Target, a STAS/SEC14 domain-containing protein from Labrys: MVELHKHGALLTLRYLPPYGDRDERAYLDALIEIGRNESAFALLAVFAGGGGLSPAGEREQALWFKATRERFERHCRALAIVRPDANPRMIETFQRLWSMPLTATSDEQAARRFITQHMETA

Starting binder, a nanobody (VHH): EVQLVESGGGVVQPGGSLRLSCAASGFLLSFGVSYWYRQAAGIERELIATIFSDGGTEYVDSVKGRFTISRDNSENTMYLQMNSLRAEDTGLYYCARVPYGFQWYEYWGQGTLVTVSS

A model of the two together, with the target as the first chain:
Amino acid sequence: MVELHKHGALLTLRYLPPYGDRDERAYLDALIEIGRNESAFALLAVFAGGGGLSPAGEREQALWFKATRERFERHCRALAIVRPDANPRMIETFQRLWSMPLTATSDEQAARRFITQHMETA
Amino acid sequence: EVQLVESGGGVVQPGGSLRLSCAASGFLLSFGVSYWYRQAAGIERELIATIFSDGGTEYVDSVKGRFTISRDNSENTMYLQMNSLRAEDTGLYYCARVPYGFQWYEYWGQGTLVTVSS
């Protein structure tokens, strides 16, 4: 199951069980929609640690990243990734990909506090 | 099948050189960020070198000027050229790769052993 919701400046992407055959396309479509954002936003991305992309899906995600990174970084004020296996090495790796304030945590409420903290002056 | 296979490890004298290889199959190295890690006995893995899809590189201070990471996209292989080797460089060397995006999954090789013996 993949869901993308917008509430004010907060985009919430959820990629959670139950998993289905349409989830990869739905996830890639969500990336495309997020990348079209031209106003200040924050992203909360919630995963359960299951699922991966096919080789074709990884290619599409990589092309999206290359085409979209600059605009995303211009407008995204905070990125929080929720995963049960979150660790400091994950944060370090994501910070090499993305320049905005970011965190990775197993606690969704901590992720939401991080986002609120970085969006208070927006 | 997704695999990373390291090779090129061995025994070398201090001041010597080795070239490690990391061959990838089932995915393209250019669609993610690739790393070399090393692990000495009794220590946690240490990130030592990074190569990005655009060819940009980063190194930890302990290997700067001595080690060079590179990638050959036509062979889907990355390399670590290690020069001026020291006893403290002894360890198990792993390659790893993380695809771009927000989903986290990491591929690791089995490691190749480098021994710098005095």
């Amino acid at each position: 199951m993949v869901e993308l919701h917008k509430h004010g400046a907060l985009l919430t992407l959820r990629y959670l069980p139950p998993y289905g055959d349409r989830d990869e396309r739905a996830y890639l479509d969500a990336l495309i929609e997020i990348g079209r954002n031209e106003s200040a936003f924050a992203l909360l991305a919630v995963f359960a640690g299951g699922g991966g992309l096919s080789p074709a899906g990884e290619r599409e995600q990589a092309l999206w990243f290359k085409a979209t990174r600059e605009r995303f970084e211009r407008h995204c004020r905070a990125l929080a990734i929720v995963r049960p296996d979150a660790n400091p090495r994950m944060i370090e790796t994501f910070q090499r990909l993305w320049s905005m304030p970011l965190t990775a945590t197993s606690d969704e409420q901590a992720a939401r506090r991080f986002i609120t903290q970085h969006m208070e002056t927006a | 099948e997704v695999q990373l296979v390291e090779s090129g490890g061995g025994v070398v004298q201090p001041g010597g050189s080795l070239r490690l290889s990391c061959a990838a199959s089932g995915f393209l190295l250019s669609f993610g960020v690739s790393y070399w890690y090393r692990q000495a006995a009794g220590i946690e893995r240490e990130l030592i070198a990074t190569i990005f899809s655009d060819g940009g590189t980063e190194y930890v201070d302990s290997v700067k000027g001595r080690f060079t990471i590179s990638r050959d996209n036509s062979e889907n292989t990355m390399y670590l050229q290690m020069n001026s080797l020291r006893a403290e460089d002894t360890g198990l060397y792993y390659c790893a790769r993380v695809p771009y995006g927000f989903q986290w999954y990491e591929y690791w090789g089995q490691g190749t052993l480098v021994t710098v013996s005095s």

The site is largely helical, including the target's stretches from Pro55 to Phe72 and from Arg89 to Leu97, with further residues in strands and loops. The nanobody meets it with all three CDR loops. Numbering is sequential along each chain and follows no antibody scheme. All structures and outcomes here are computed predictions, with no binding measured. Each round makes one change to the best design so far, called the reference.

In round 1, p.Gln103Ala, applied to the starting design, is predicted to strongly disfavor binding. Gln103 in CDR3 lies against the target's Tyr15, Tyr27 and Phe47, whereas the alanine variant cannot be placed on the target with confidence. The long side chain may help seat the loop among these rings, and it stays.

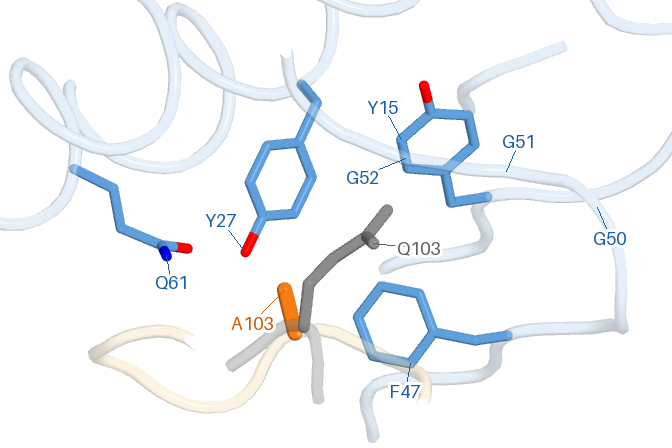
The p.Gln103Ala change, with the old side chain in gray, the new one in orange, and target residues including Tyr15, Tyr27 and Phe47 in blue. The close-ups each come from a single predicted structure, whose polar contacts are dashed; a bond that most other predictions lack is treated as absent in the text.

In round 2, the modeled grip of the p.Tyr100Leu variant tightens. Both residues at this CDR3 position touch target Ala62 and Phe65 and make a backbone hydrogen bond to Gln61, but leucine trades target Leu97 for Lys66. Elsewhere, binder Ser30 and Tyr37 gain hydrogen bonds to target Lys66 and Arg89, respectively. A smaller hydrophobic side chain may let the binder settle better against the helix. Leu100 is carried forward.

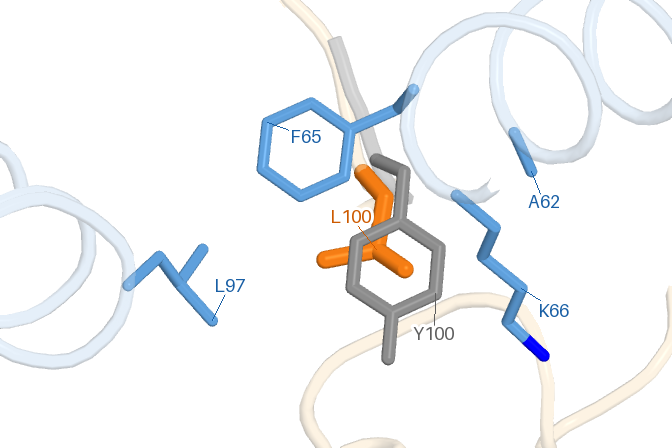
The p.Tyr100Leu change beside target Ala62, Phe65, Lys66 and Leu97.

Under p.Gly26Tyr in round 3, predicted affinity moves upward. Gly26 in CDR1 only grazes target Pro55, while tyrosine rests against it. Neighboring binder Phe27 gains contact with target Pro55 and Glu58, although the Ser30 hydrogen bond is lost. The benefit could come from added packing or from replacing a flexible glycine. Tyr26 joins the reference.

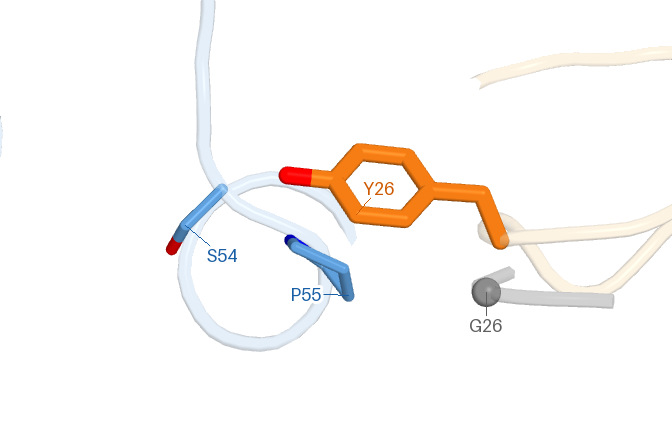
The p.Gly26Tyr change beside target Ser54 and Pro55.

In round 4, our model suggests that p.Ser53Tyr enhances recognition of the target. Ser53 in CDR2 hydrogen-bonds to target Lys66. Tyrosine instead lies against target Phe65 and Leu97 and hydrogen-bonds to Arg69. A ring with a polar tip seems well suited to this hydrophobic patch with its charged edge. Binder Gly101 also gains a backbone hydrogen bond to target Trp98, and Tyr53 is kept.

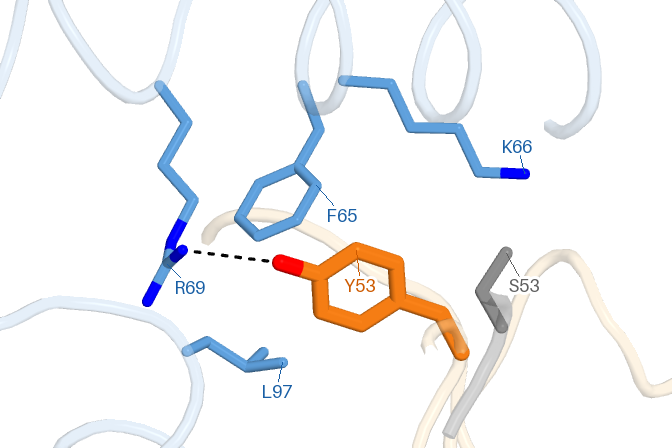
The p.Ser53Tyr change with target Phe65, Lys66, Arg69 and Leu97.

If tested, round 5's p.Tyr26Lys is expected to come out about level with the reference. In this comparison, tyrosine and lysine both merely brush target Pro55. An aromatic ring therefore seems unnecessary here, and the earlier gain may owe more to how a side chain shapes CDR1. The reference retains Tyr26.

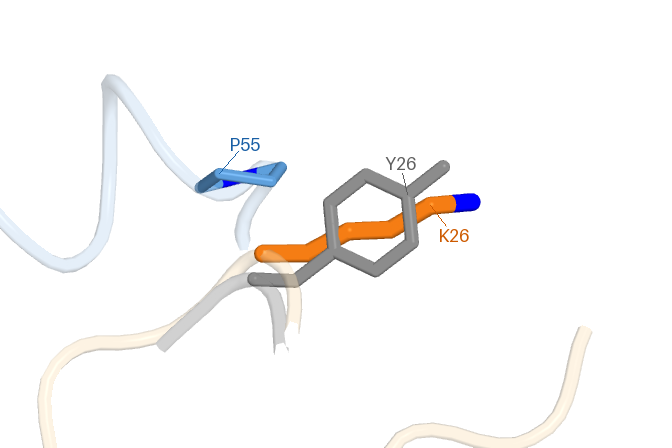
The p.Tyr26Lys change next to target Pro55.

When p.Val33Ala is modeled in round 6, the complex is destabilized. Val33 in CDR1 touches target Thr93, but alanine finds no lasting contact, and the bond from binder Gly101 to target Trp98 disappears. Valine's branched side chain probably fills a small space that a methyl group cannot, so it stays.

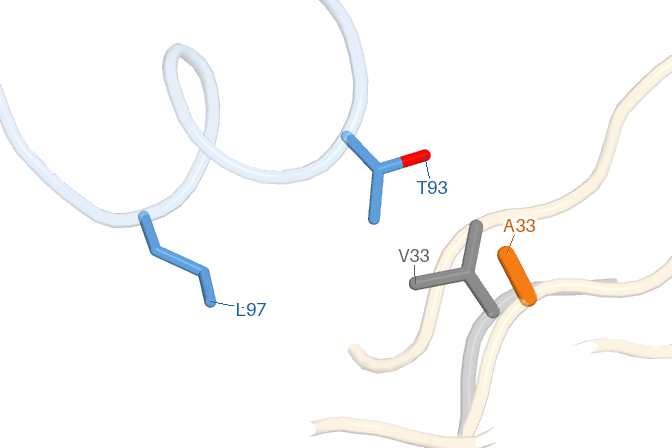
The p.Val33Ala change near target Thr93 and Leu97.

Applied to the reference in round 7, p.Gly101Asp is predicted to disfavor binding. Gly101 in CDR3 makes its backbone hydrogen bond to target Trp98, while aspartate loses that bond and presses against target Gln61. Binder Tyr35 also loses a hydrogen bond to target Thr93. Added bulk, or a charge in largely aromatic surroundings, may be responsible. The change is dropped.

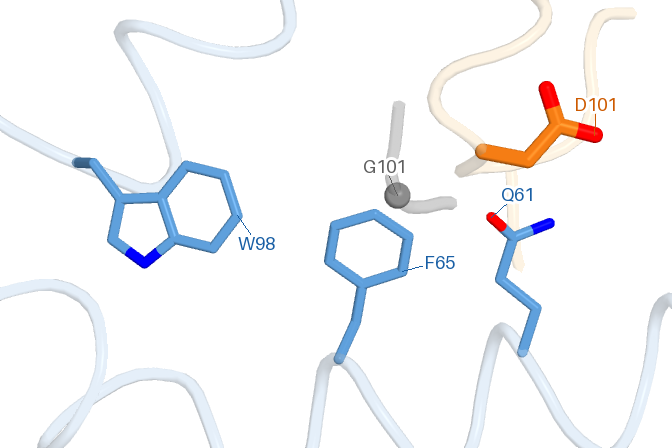
The p.Gly101Asp change with target Gln61, Phe65 and Trp98.

In round 8, the computed grip of the p.Trp104Ala variant loosens. Trp104 in CDR3 spreads across target Arg83, Arg89, Met90, Thr93 and Phe94, with a backbone hydrogen bond to Arg83. Alanine keeps only the Phe94 contact. The broad indole appears to bridge a strand and a helix of the target, beyond the reach of a small residue. Trp104 remains.

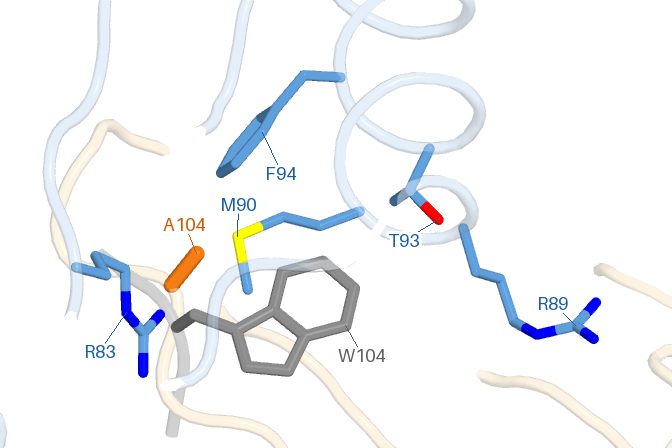
The p.Trp104Ala change among target Arg83, Arg89, Met90, Thr93 and Phe94.

Under p.Gly101Phe in round 9, predicted affinity moves sharply downward. Like aspartate, phenylalanine meets target Gln61 and gives up the backbone bond to Trp98. Since an uncharged residue also does harm, crowding at this point in CDR3 is a likelier shared cause than charge. The reference is unchanged.

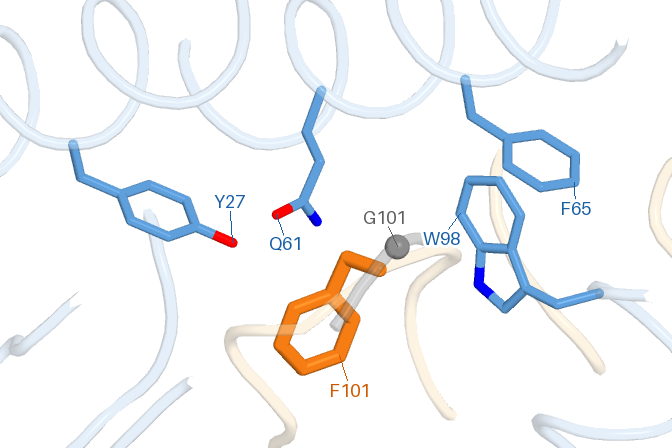
The p.Gly101Phe change with target Tyr27, Gln61, Phe65 and Trp98.

In round 10, our model suggests that p.Gln103Gly hinders recognition. Glutamine now lies against target Tyr27, Phe47 and Leu53, whereas glycine only skims Tyr27, Gln61 and Arg83. Lost packing fits both this result and the alanine one, though the contacts do not explain why glycine costs less. Gln103 is retained.

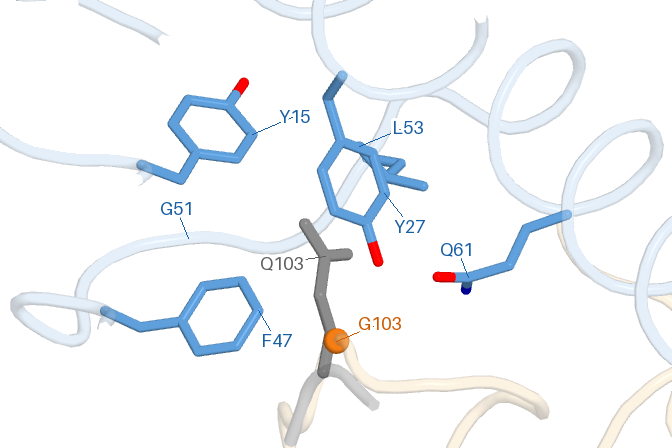
The p.Gln103Gly change near target Tyr27, Phe47, Leu53 and Gln61.

Round 11's p.Phe102Met is predicted to come out roughly even with the reference. Phe102 in CDR3 occupies a hydrophobic pocket formed by target Leu31, Leu43, Phe47, Trp64, Phe72, Leu79 and Trp98. Methionine still reaches Leu31, Leu43, Trp64 and Phe72, so its flexible nonpolar chain seems to fill the pocket adequately. With no clear gain, Phe102 stays.

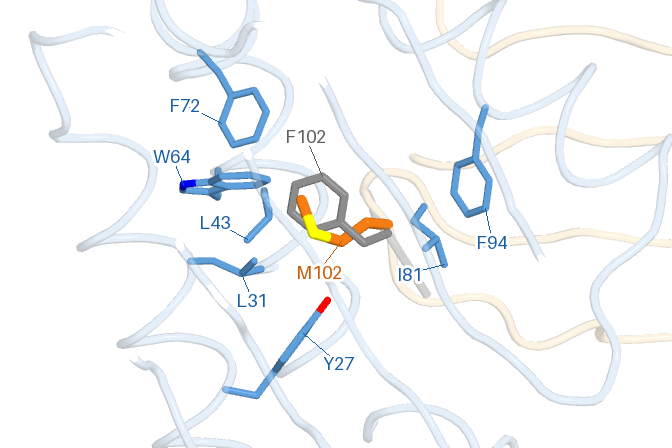
The p.Phe102Met change among target Leu31, Leu43, Trp64 and Phe72.

When p.Tyr105Asn is modeled in round 12, the complex becomes less stable. Tyr105 in CDR3 covers target Gly51 and Gly52, while asparagine makes only glancing contact with Gly49, Gly52 and Arg83. Glycines leave their backbone exposed, which probably suits a flat ring. New hydrogen bonds from binder Gln103 do not make up the loss, and the change is set aside.

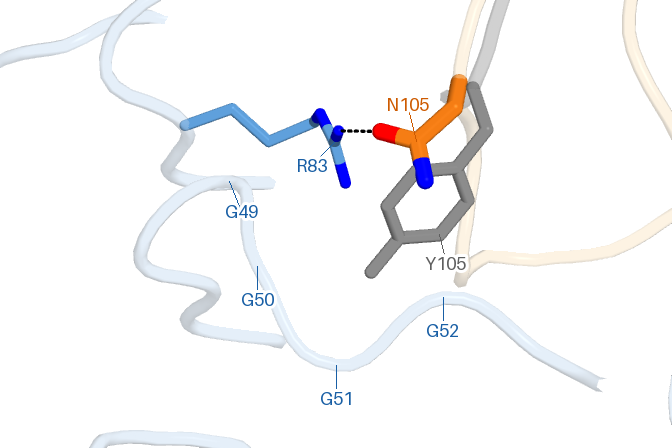
The p.Tyr105Asn change beside target Gly49 to Gly52 and Arg83.

Applied to the reference in round 13, p.Phe31Ser disfavors binding in the model. Phe31 in CDR1 lies along target Arg59, Ala62 and Lys66, a helix face that serine hardly reaches. The ring likely covers the alanine and the nonpolar stems of the two basic residues, which a short polar side chain cannot do. Phe31 is kept.

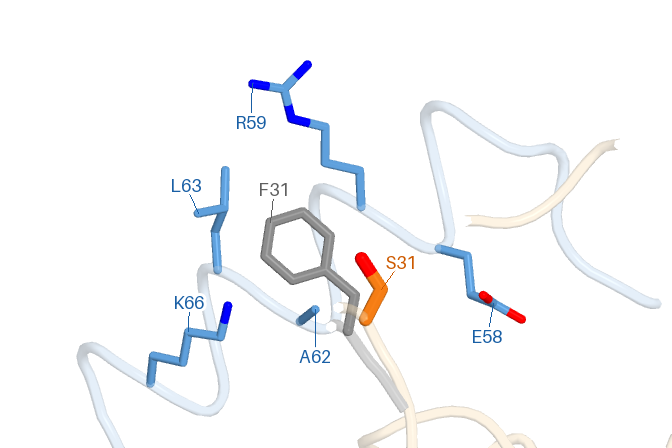
The p.Phe31Ser change along target Arg59, Ala62, Leu63 and Lys66.

In round 14, the predicted grip of the p.Phe102Leu variant neither tightens nor loosens appreciably. Leucine keeps phenylalanine's contacts with target Leu31, Phe47, Leu79 and Trp98, loses the others, and adds a backbone hydrogen bond to Gln61. Together with methionine, this suggests that the pocket accepts sizeable hydrophobic residues with or without a ring. The reference keeps Phe102.

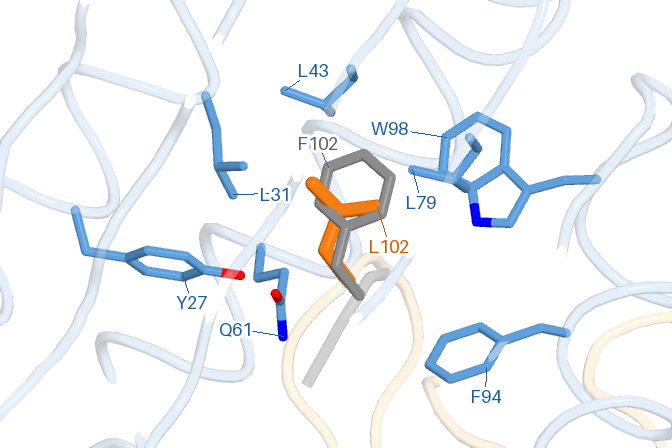
The p.Phe102Leu change among target Leu31, Gln61, Leu79 and Trp98.

Under p.Gly101Ser in round 15, computed affinity stays about where it is. Serine preserves glycine's backbone bond to target Trp98, touches Gln61 and Trp64, and hydrogen-bonds to Gln61. It appears small enough to fit without disturbing CDR3, but its extra contacts bring no net benefit and it is not adopted.

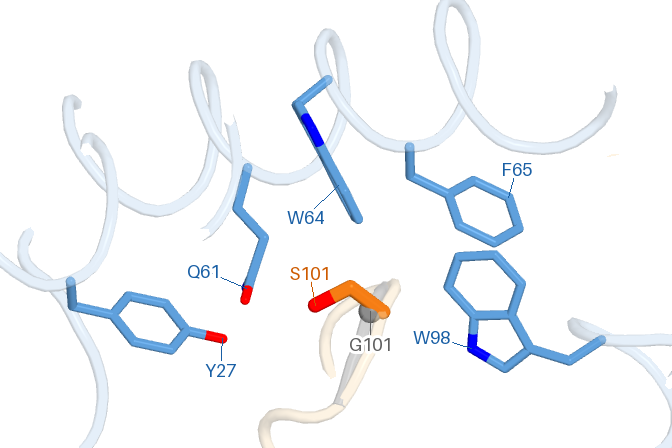
The p.Gly101Ser change with target Gln61, Trp64 and Trp98.

If tested, round 16's p.Gly101Trp is expected to come out far behind the reference. Tryptophan loses glycine's backbone bond and reaches target Leu31, Trp64, Phe72, Leu79 and Trp98, the pocket used by binder Phe102. That phenylalanine loses Trp64 and Phe72, and binder Leu100 loses its bond to target Gln61. The two large side chains apparently compete for one space. Gly101 stays.

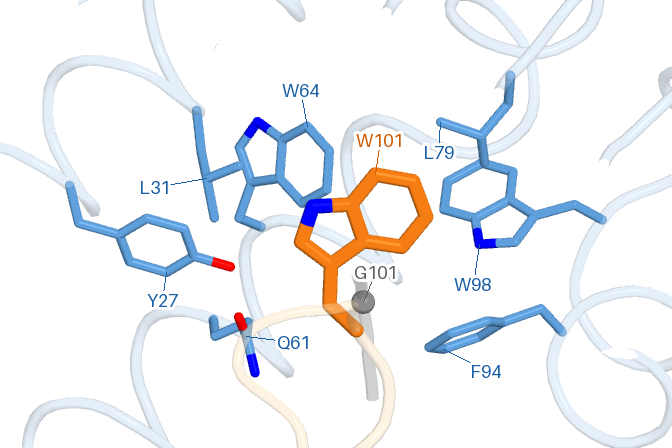
The p.Gly101Trp change among target Leu31, Gln61, Trp64, Leu79 and Trp98.

When p.Leu100Tyr is modeled in round 17, the complex is strongly destabilized. Restoring the starting tyrosine keeps leucine's contacts with target Gln61, Ala62, Phe65 and Leu97, so these do not explain the drop. Elsewhere, binder Val33, Gln103 and Trp104 lose some packing, hinting that the larger ring shifts the binder's seating. Leu100 remains.

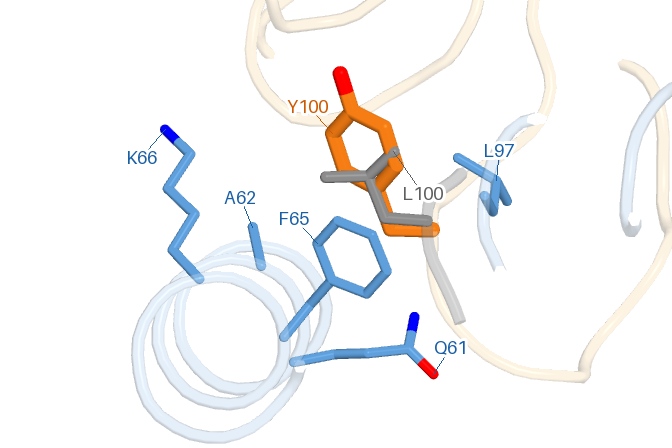
The p.Leu100Tyr change beside target Gln61, Ala62, Phe65 and Leu97.

In round 18, our model suggests that p.Phe52Tyr enhances recognition. Either ring at this CDR2 position rests against target Arg96, and with tyrosine, binder Phe31 also reaches target Leu63. The more polar ring may suit its charged neighbor, but it makes no new hydrogen bond to the target and the cause is uncertain. Tyr52 is carried forward.

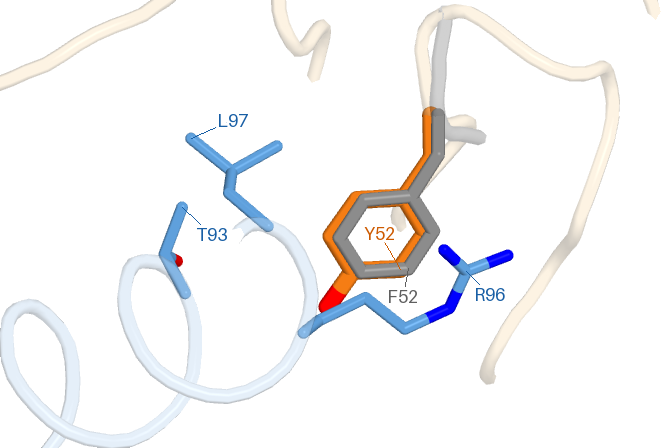
The p.Phe52Tyr change near target Thr93, Arg96 and Leu97.

The best design of the series is p.Gly26Tyr/p.Phe52Tyr/p.Ser53Tyr/p.Tyr100Leu. It ranks far above the start, and its interface is predicted with confidence.

Its sequence: EVQLVESGGGVVQPGGSLRLSCAASYFLLSFGVSYWYRQAAGIERELIATIYYDGGTEYVDSVKGRFTISRDNSENTMYLQMNSLRAEDTGLYYCARVPLGFQWYEYWGQGTLVTVSS

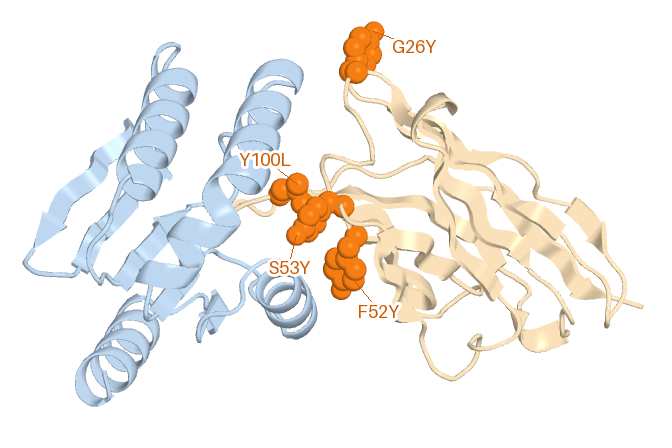
The whole final complex, with the target in pale blue, the binder in pale orange, and side chains that differ from the start as orange spheres.

Against this target, the predictions favor an interface centered on the binder's CDR3. They prefer leucine to tyrosine at 100, and glycine or serine at 101, where both preserve the backbone bond to target Trp98. Phenylalanine, methionine and leucine at 102 serve about equally in the hydrophobic pocket. Gln103 suits the target's Tyr27 and Phe47, Trp104 the surface around Met90, and Tyr105 the glycine-rich loop.

Around that center, the predictions favor Phe31 and Val33 in CDR1, tyrosine or lysine over glycine at 26, and CDR2 tyrosines at 52 and 53, facing target Arg96 and Arg69 respectively. They argue against trimming the binder's side chains at 31, 33, 103, 104 or 105, and against aspartate at 101. The heaviest predicted penalties come from alanine at 103 and from large aromatic residues at 100 or 101.